# Side-chain swaps in a nanobody against YuzF

The starting design was a 123-residue nanobody modelled against YuzF, an uncharacterized protein from Bacillus subtilis.

Target sequence: MVNQGSPQLVSLVDPYVYQTIKKLIGSRFVIQTVRDTVRGRLIDVKPDHITIEGARNSVCLIRIQHMISVTPDYSERV

Starting nanobody: QVQLQESGGGLVQPGGSLRLSCAASGFTFRYYLMSWVRQAPGEGREWVSDISPSGGRTFYADSVKGRFTIARDNVKNTLYLLMDSLKSDDTAVYYCARIDLSFRGGRSISYHWGQGTQVTVSS

Predicted starting complex, target first:
Amino acid sequence: MVNQGSPQLVSLVDPYVYQTIKKLIGSRFVIQTVRDTVRGRLIDVKPDHITIEGARNSVCLIRIQHMISVTPDYSERV
Amino acid sequence: QVQLQESGGGLVQPGGSLRLSCAASGFTFRYYLMSWVRQAPGEGREWVSDISPSGGRTFYADSVKGRFTIARDNVKNTLYLLMDSLKSDDTAVYYCARIDLSFRGGRSISYHWGQGTQVTVSS
Repeated sequence: MVNQGSPQLVSLVDPYVYQTIKKLIGSRFVIQTVRDTVRGRLIDVKPDHITIEGARNSVCLIRIQHMISVTPDYSERV
Repeated sequence: QVQLQESGGGLVQPGGSLRLSCAASGFTFRYYLMSWVRQAPGEGREWVSDISPSGGRTFYADSVKGRFTIARDNVKNTLYLLMDSLKSDDTAVYYCARIDLSFRGGRSISYHWGQGTQVTVSS
């Protein structure tokens, strides 16, 4: 019972998942979260959240702990 | 069904070069992060290199940086590993892998593996 310092940060980030998501910067995804679905290009990754650029350069920050699924954006024909 | 089939392995002298290929089928290749992993006799699997879905970002283990080049052709659905300046320590079975990222069931990474191709560096 000695994990009283920032336990949320440690428990919320799987190092392999974080490192793997970083390698995907620049790709487009459909991201299901606990509240909604977000579609766009992954432009930044931090240990606790990712940043998605959507239409008209809109920006959405998504907490990794709130993500349910990340799938390629199969619908895209730019 | 996902299929990955490696080729291009063989026997080569130290300092030599090889090009490995991996033909992918059964999935939309251009959407996936792809990987090369190797396994020497009696050892566990060792990560070698990753390449982003578009091919615009590449990542290498320190042991192969400057000697190996990962590449992909998203028209031909083929992953490559160009190996230069080969050393005896590079002797291994080389596997092509598709990396799957899942957040359902606990945020995990899984792999679909190919059959492997043997690379032997010996004089």

Every structure and effect described here was predicted, and none was measured. Residues are numbered sequentially along each chain, without an antibody numbering scheme.

All three binding loops met the target. In CDR1, Y31 lay against target P72 and Y74, and Y32 hydrogen-bonded to the latter. Binder L33, with D50 and F59 of CDR2, surrounded target K23, and D50 formed a salt bridge to it. Nearby, binder P53 touched target L24, and binder R57 hydrogen-bonded to the backbone of target K22.

In CDR3, L101 met target I21, F103 covered target M67, I68 and V70, and I109 rested on target Y16, V17 and T20. Binder R107 hydrogen-bonded to the backbone of target Q65.

Each design was built from the best one so far, called the template, and compared with it. All swaps were in the nanobody.

## S54G and S108P

Together, S54G in CDR2 and S108P in CDR3 were predicted to be neutral. S54 had lacked a steady partner, and glycine only grazed target V78. Proline turned a faint contact with target V17 into packing against V10 and V17. The pose shifted, giving binder Y31 new hydrogen bonds while binder R107 lost target Q65, so gains may have offset losses. Neither swap was kept.

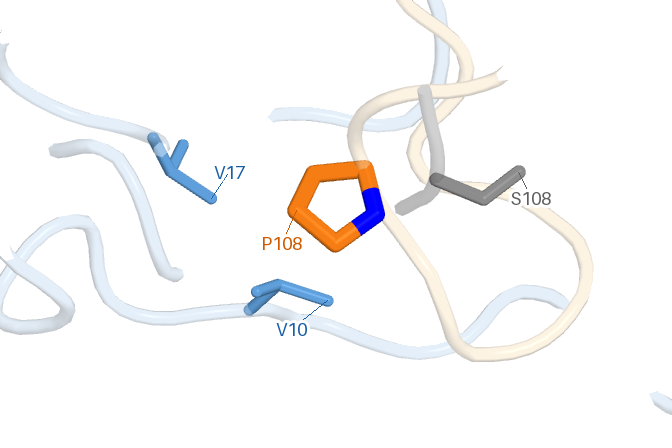
S108P beside target V10 and V17, with the old side chain gray, the new one orange and target residues blue. Only one of the repeated predictions is pictured each time, with dashes for its possible hydrogen bonds; some don't hold up in repeat predictions, and the text doesn't count them.

## Y31F

The CDR1 swap Y31F was predicted to improve binding, and this design became the template. Phenylalanine lay against target P72 and Y74 just as tyrosine had. An aromatic ring suits such proline and tyrosine surfaces, but the unchanged contacts did not explain why removing the hydroxyl helped.

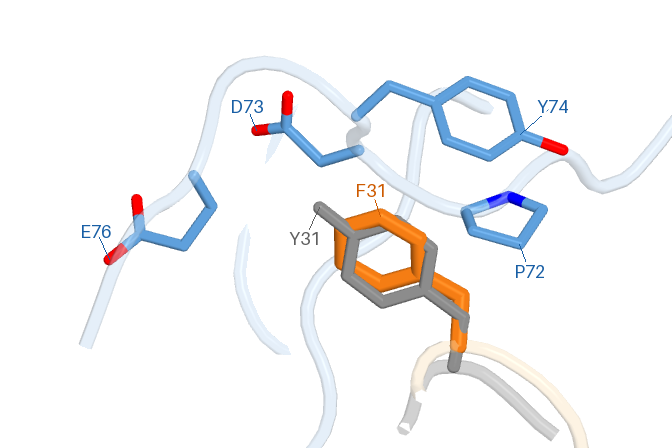
Y31F with target P72, D73, Y74 and E76.

## F59L and I109W

With F59L in CDR2 and I109W in CDR3, predicted binding was far weaker, and both were discarded. F59 had flanked target K23, and I109 had covered target Y16, V17 and T20. The new design could not be placed reliably. Tryptophan may have been too bulky against the helix, or leucine too small beside the lysine.

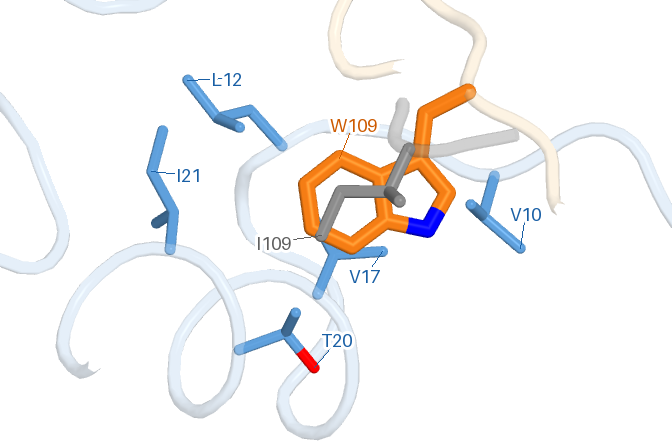
I109W with target V10, L12, V17, T20 and I21, the old binder superposed on the new pose.

## S52W and F103M

Combining S52W in CDR2 with F103M in CDR3 was predicted to be highly deleterious, so the template stood. S52 had brushed target K23, while F103 had spread over target M67, I68 and V70. No dependable pose emerged. Crowding near the lysine and loss of a flat ring against the target strand were both plausible causes.

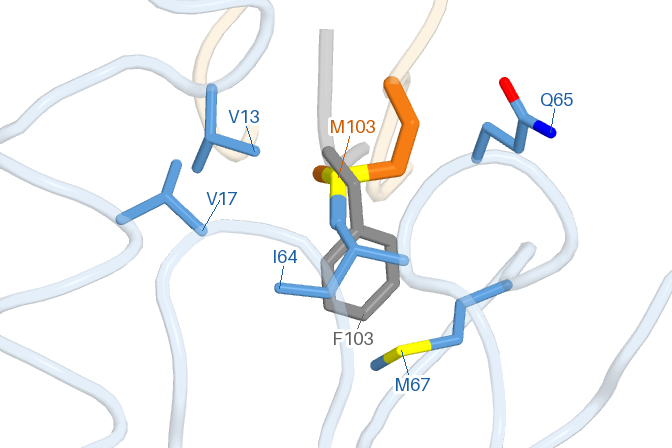
F103M with target V13, V17, I64, Q65 and M67, the old binder overlaid on the new pose.

## I109G

On its own, I109G was predicted to impair binding severely and was rejected. Glycine removed the side chain that had covered target Y16, V17 and T20, and the binding mode became uncertain. This suggested that the isoleucine's hydrophobic packing helped anchor CDR3.

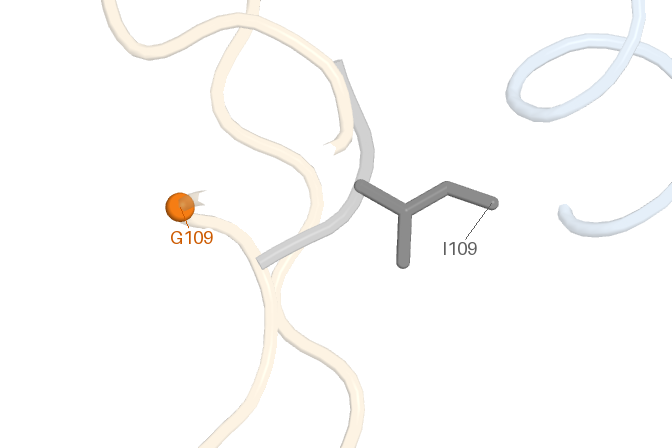
I109G, with the old binder laid over the new pose and no target residue near enough to draw.

## F31Y and I109N

Predicted binding was weaker when the reversion F31Y accompanied I109N, and neither was retained. Y31 kept the ring contacts and added hydrogen bonds to the backbone of target Y74 and E76. N109 touched target V17 and hydrogen-bonded to target T20, but lost target Y16. The added polar bonds apparently did not compensate, although either swap could have contributed to the loss.

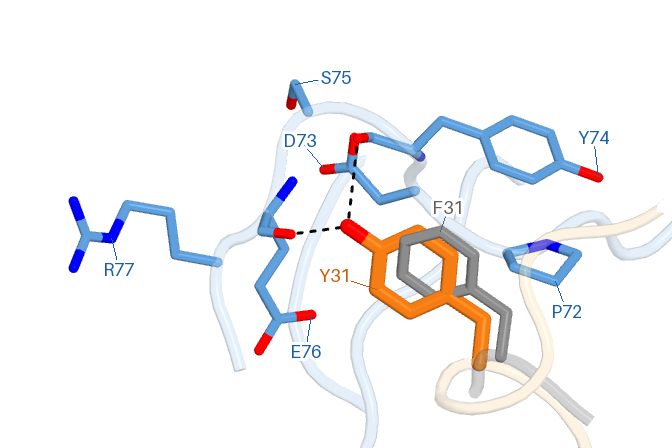
F31Y beside target P72, D73, Y74, S75, E76 and R77.

## L33S and R104D

The pair L33S in CDR1 and R104D in CDR3 was predicted to be strongly deleterious and was dropped. L33 had leaned on target K23, whereas R104 had only skimmed target I68 and S69. Without a trustworthy new pose, the loss of nonpolar bulk could not be distinguished from the charge reversal as the cause.

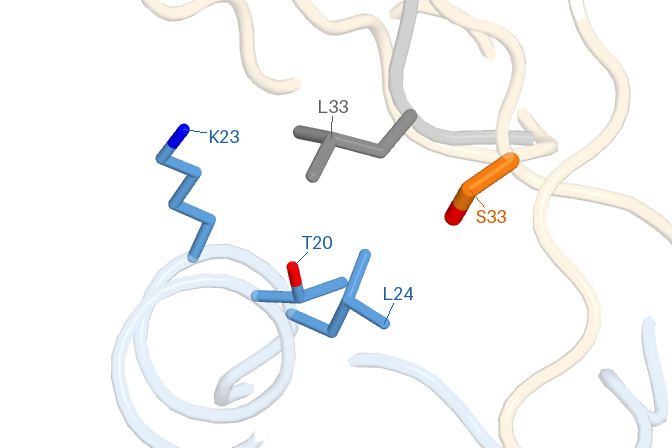
L33S with target T20, K23 and L24.

## T28Y

Predicted binding became slightly stronger with T28Y in CDR1. Threonine had scarcely reached target Y74, but the larger tyrosine settled against it, probably extending the aromatic surface that CDR1 offered this loop. The template now carried T28Y and Y31F.

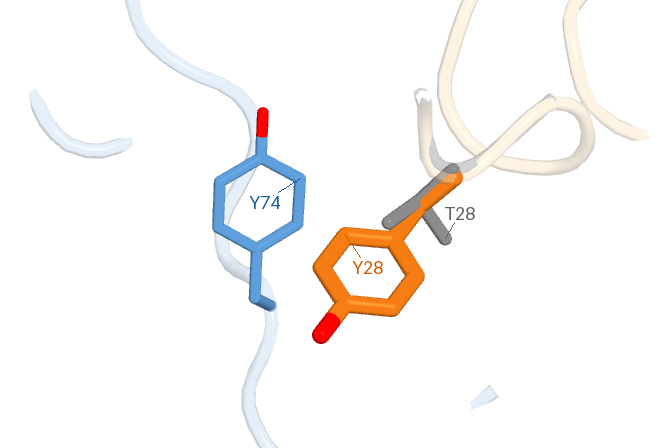
T28Y beside target Y74.

## I99L

The CDR3 swap I99L was predicted to be neutral and was not adopted. Moving the side-chain branch turned a marginal contact with target T20 into closer packing, while binder F103 lost contact with target V17. One small nonpolar contact may simply have replaced another.

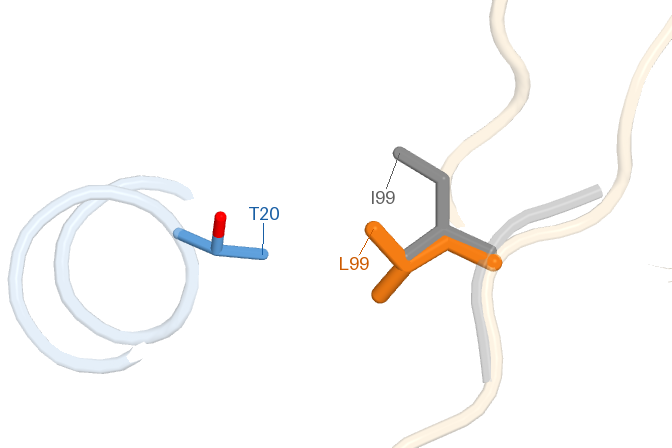
I99L beside target T20.

## F31Y and S54G

With F31Y and S54G, predicted binding was probably weaker, and the template was unchanged. Y31 added a hydrogen bond to the backbone of target Y74, and position 54 had no stable partner before or after. Binder R57 gained a bond to the backbone of target I25, but binder L33 left target K23, a loss that may have outweighed the new bonds.

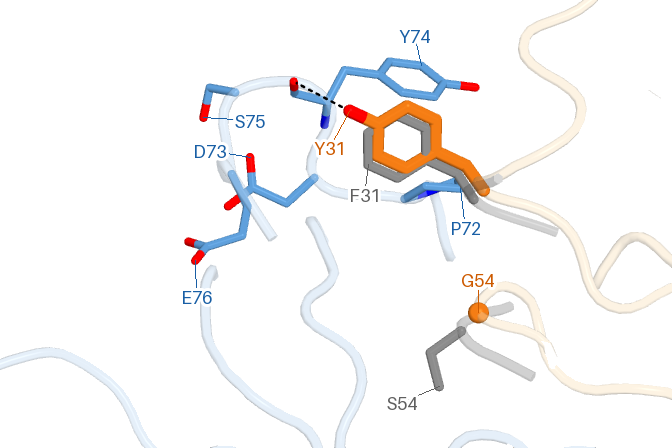
The F31Y and S54G design near target P72, D73, Y74, S75 and E76.

## F31Y and S108P

Pairing F31Y with S108P left predicted binding about the same, so neither was carried forward. Y31 hydrogen-bonded to the backbone of target Y74 and E76. P108 sat more closely on target V17 than serine had, while binder F103 lost that contact. The nanobody framework also met target M1 and V2, but contacts with a possibly mobile chain end may be worth little.

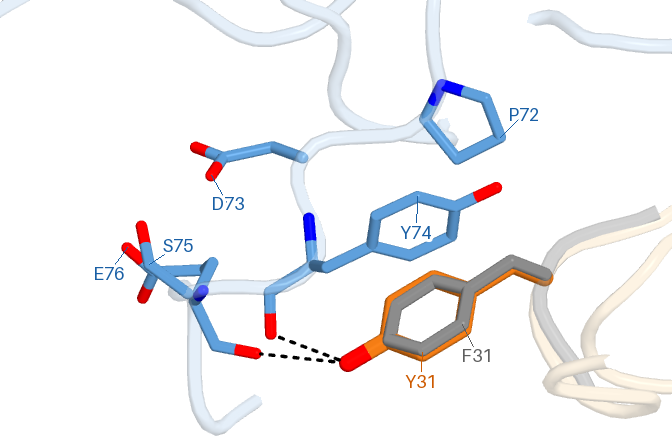
F31Y with target P72, D73, Y74, S75 and E76.

## I109N

Made alone, I109N was predicted to impair binding, and isoleucine stayed. Asparagine hydrogen-bonded to target Y16 and T20 but gave up target V17. Binder L33 and L101 also lost target K23 and V70, respectively. An amide must shed water to enter an interface, and its new bonds probably could not replace hydrophobic packing here.

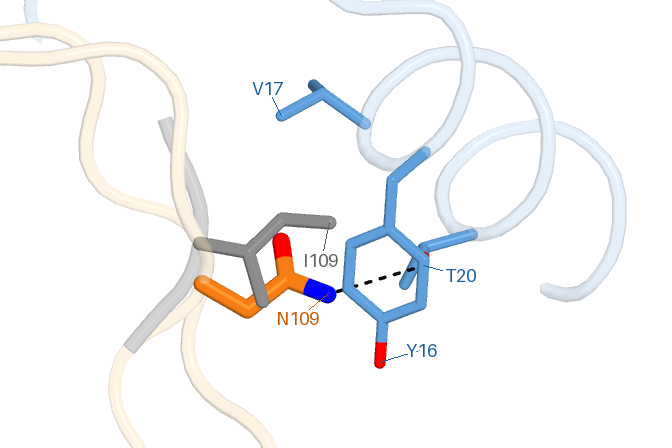
I109N with target Y16, V17 and T20.

## L33E

Predicted binding was far weaker after L33E, which was rejected. Leucine had lain against target K23, and although glutamate can pair with lysine, no convincing pose resulted. The site appeared to need nonpolar surface, and a second acid near binder D50 may have been costly to bury.

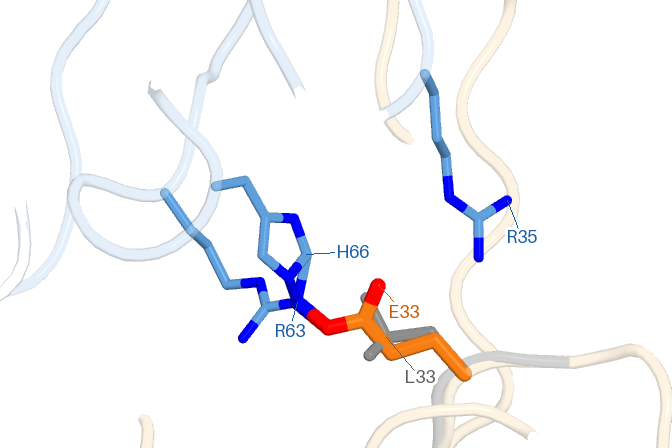
L33E with target R35, R63 and H66, the old binder superposed on the new pose.

## D50Q

The CDR2 swap D50Q was predicted to be deleterious and was set aside. Glutamine replaced the salt bridge to target K23 with a hydrogen bond, and binder L101 lost target I21 and V70. New contacts elsewhere, including binder F103 with target I21, did not make up the difference. The negative charge therefore seemed to matter beyond hydrogen bonding alone.

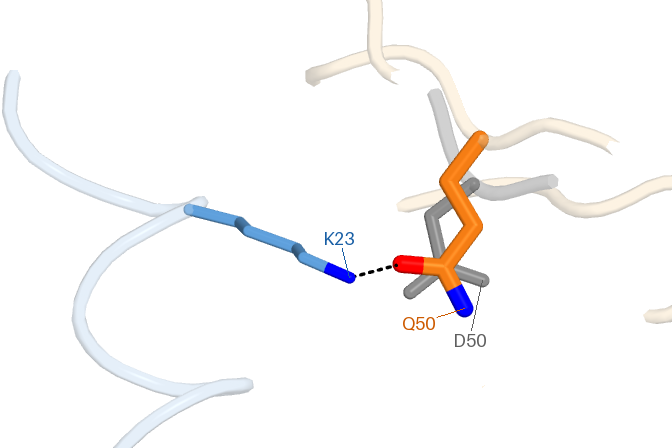
D50Q beside target K23.

## R30L and S108I

Introducing R30L in CDR1 and S108I in CDR3 weakened predicted binding, and the template stood. L30 preserved arginine's contact with target V78, and I108 pressed more closely on target V17. Among other rearrangements, binder L101 lost target I21 and binder F103 lost target V17. Disturbed CDR3 packing or the missing positive charge could have been responsible.

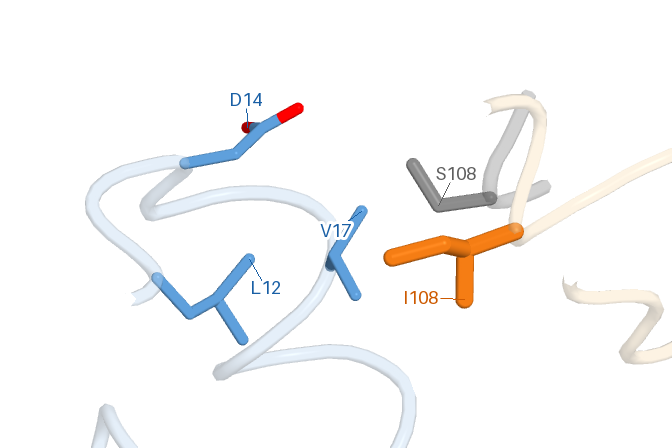
S108I with target L12, D14 and V17.

## S108Y

The single swap S108Y was predicted to be neutral and was not kept. Serine had grazed target V17, whereas tyrosine reached target V10, S11 and L12. Binder R30 and R45 gained hydrogen bonds, and binder F103 again lost target V17. Position 108 evidently had room for a ring but drew no net advantage from it.

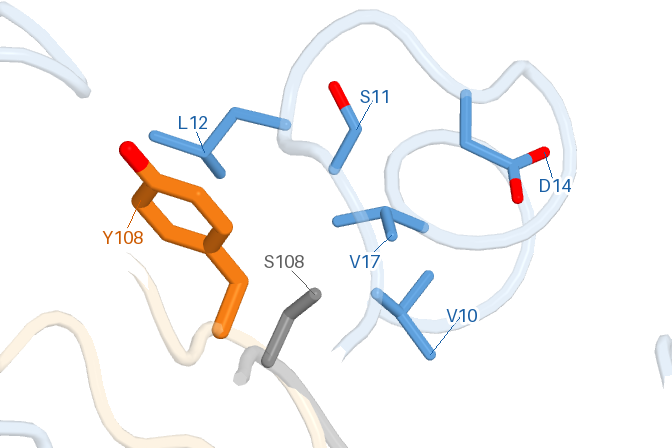
S108Y with target V10, S11, L12, D14 and V17.

## R30M

In CDR1, R30M was predicted to impair binding, so arginine remained. R30 had rested on target V78, but methionine made only glancing contact with target R77 and V78. Binder Y32, L101 and F103 lost some packing, although binder R107 gained hydrogen bonds. As with leucine here, removing a positive charge near the acidic target residues D73 and E76 may have been unfavorable.

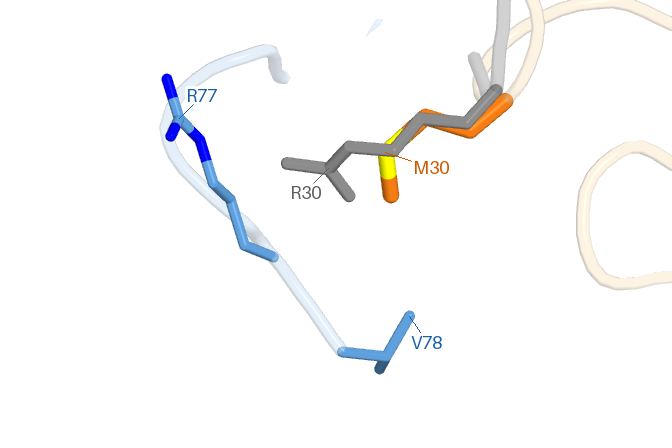
R30M beside target R77 and V78.

## F31V and R57W

The combination of F31V and R57W was predicted to impair binding greatly and was discarded. Valine removed the ring that had met target P72 and Y74, while tryptophan replaced the arginine bonded to the backbone of target K22. The resulting pose was too uncertain to show which change mattered more.

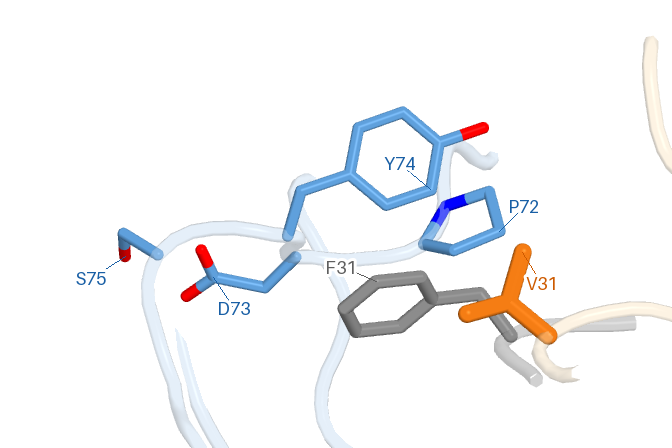
F31V with target P72, D73, Y74 and S75.

## F31Y and G55D

Together, F31Y in CDR1 and G55D in CDR2 were predicted to be slightly beneficial, and both entered the template. Y31 kept its contacts with target P72 and Y74 and hydrogen-bonded to the latter's backbone. Like glycine, D55 had no lasting target contact. However, binder R57 moved its backbone bond from target K22 to I25, binder S54 met target S27, and binder L101 reached target L24. Aspartate may have adjusted the shape of CDR2, but it was never tested alone.

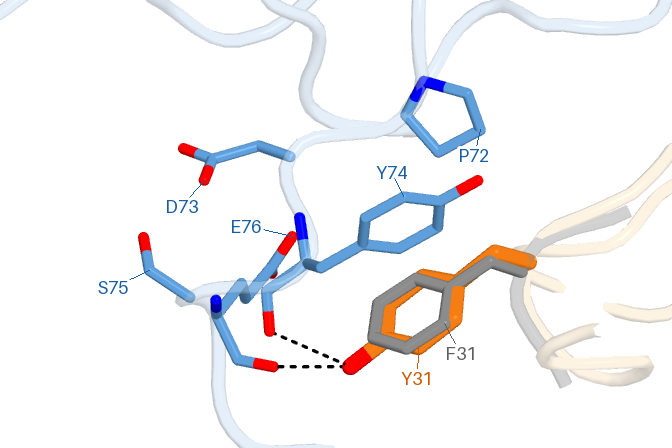
F31Y near target P72, D73, Y74, S75 and E76.

## The design carrying T28Y and G55D

This last template was the best design overall. With position 31 restored to tyrosine, it differed from the start only by T28Y and G55D. Its predicted binding was far stronger than that of the starting design, and its interface was modelled with moderate confidence.

Final nanobody: QVQLQESGGGLVQPGGSLRLSCAASGFYFRYYLMSWVRQAPGEGREWVSDISPSDGRTFYADSVKGRFTIARDNVKNTLYLLMDSLKSDDTAVYYCARIDLSFRGGRSISYHWGQGTQVTVSS

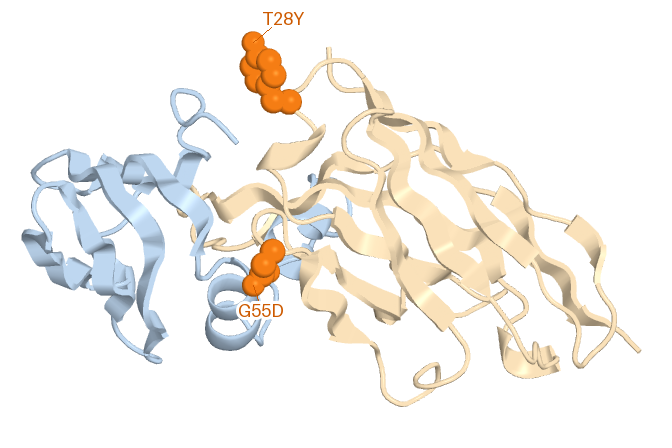
The final complex, with the target pale blue, the binder pale orange and side chains that differ from the start as orange spheres.

## What YuzF wanted from a binder

The predictions favored aromatic rings at binder positions 28, 31 and 32, facing the target patch formed by P72 and Y74. Phenylalanine was preferred at 31 as a single swap, but tyrosine served alongside D55. Arginine was preferred to nonpolar residues at 30.

Around target K23, the favored arrangement was an acid at binder position 50, flanked by nonpolar L33 and F59, with R57 bonding to the nearby target backbone. In CDR3, hydrophobic L101 and F103 covered the target's helix and strand surfaces, and I109 against target V17 and T20 was preferred to glycine or asparagine.

The predictions argued most clearly against removing the side chain at 109 or making it polar, placing an acid at 33, and neutralizing 50. Tryptophan at 52, 57 or 109 was also suspect, though tested only in pairs. Extra contacts from 99 or 108 brought no predicted gain.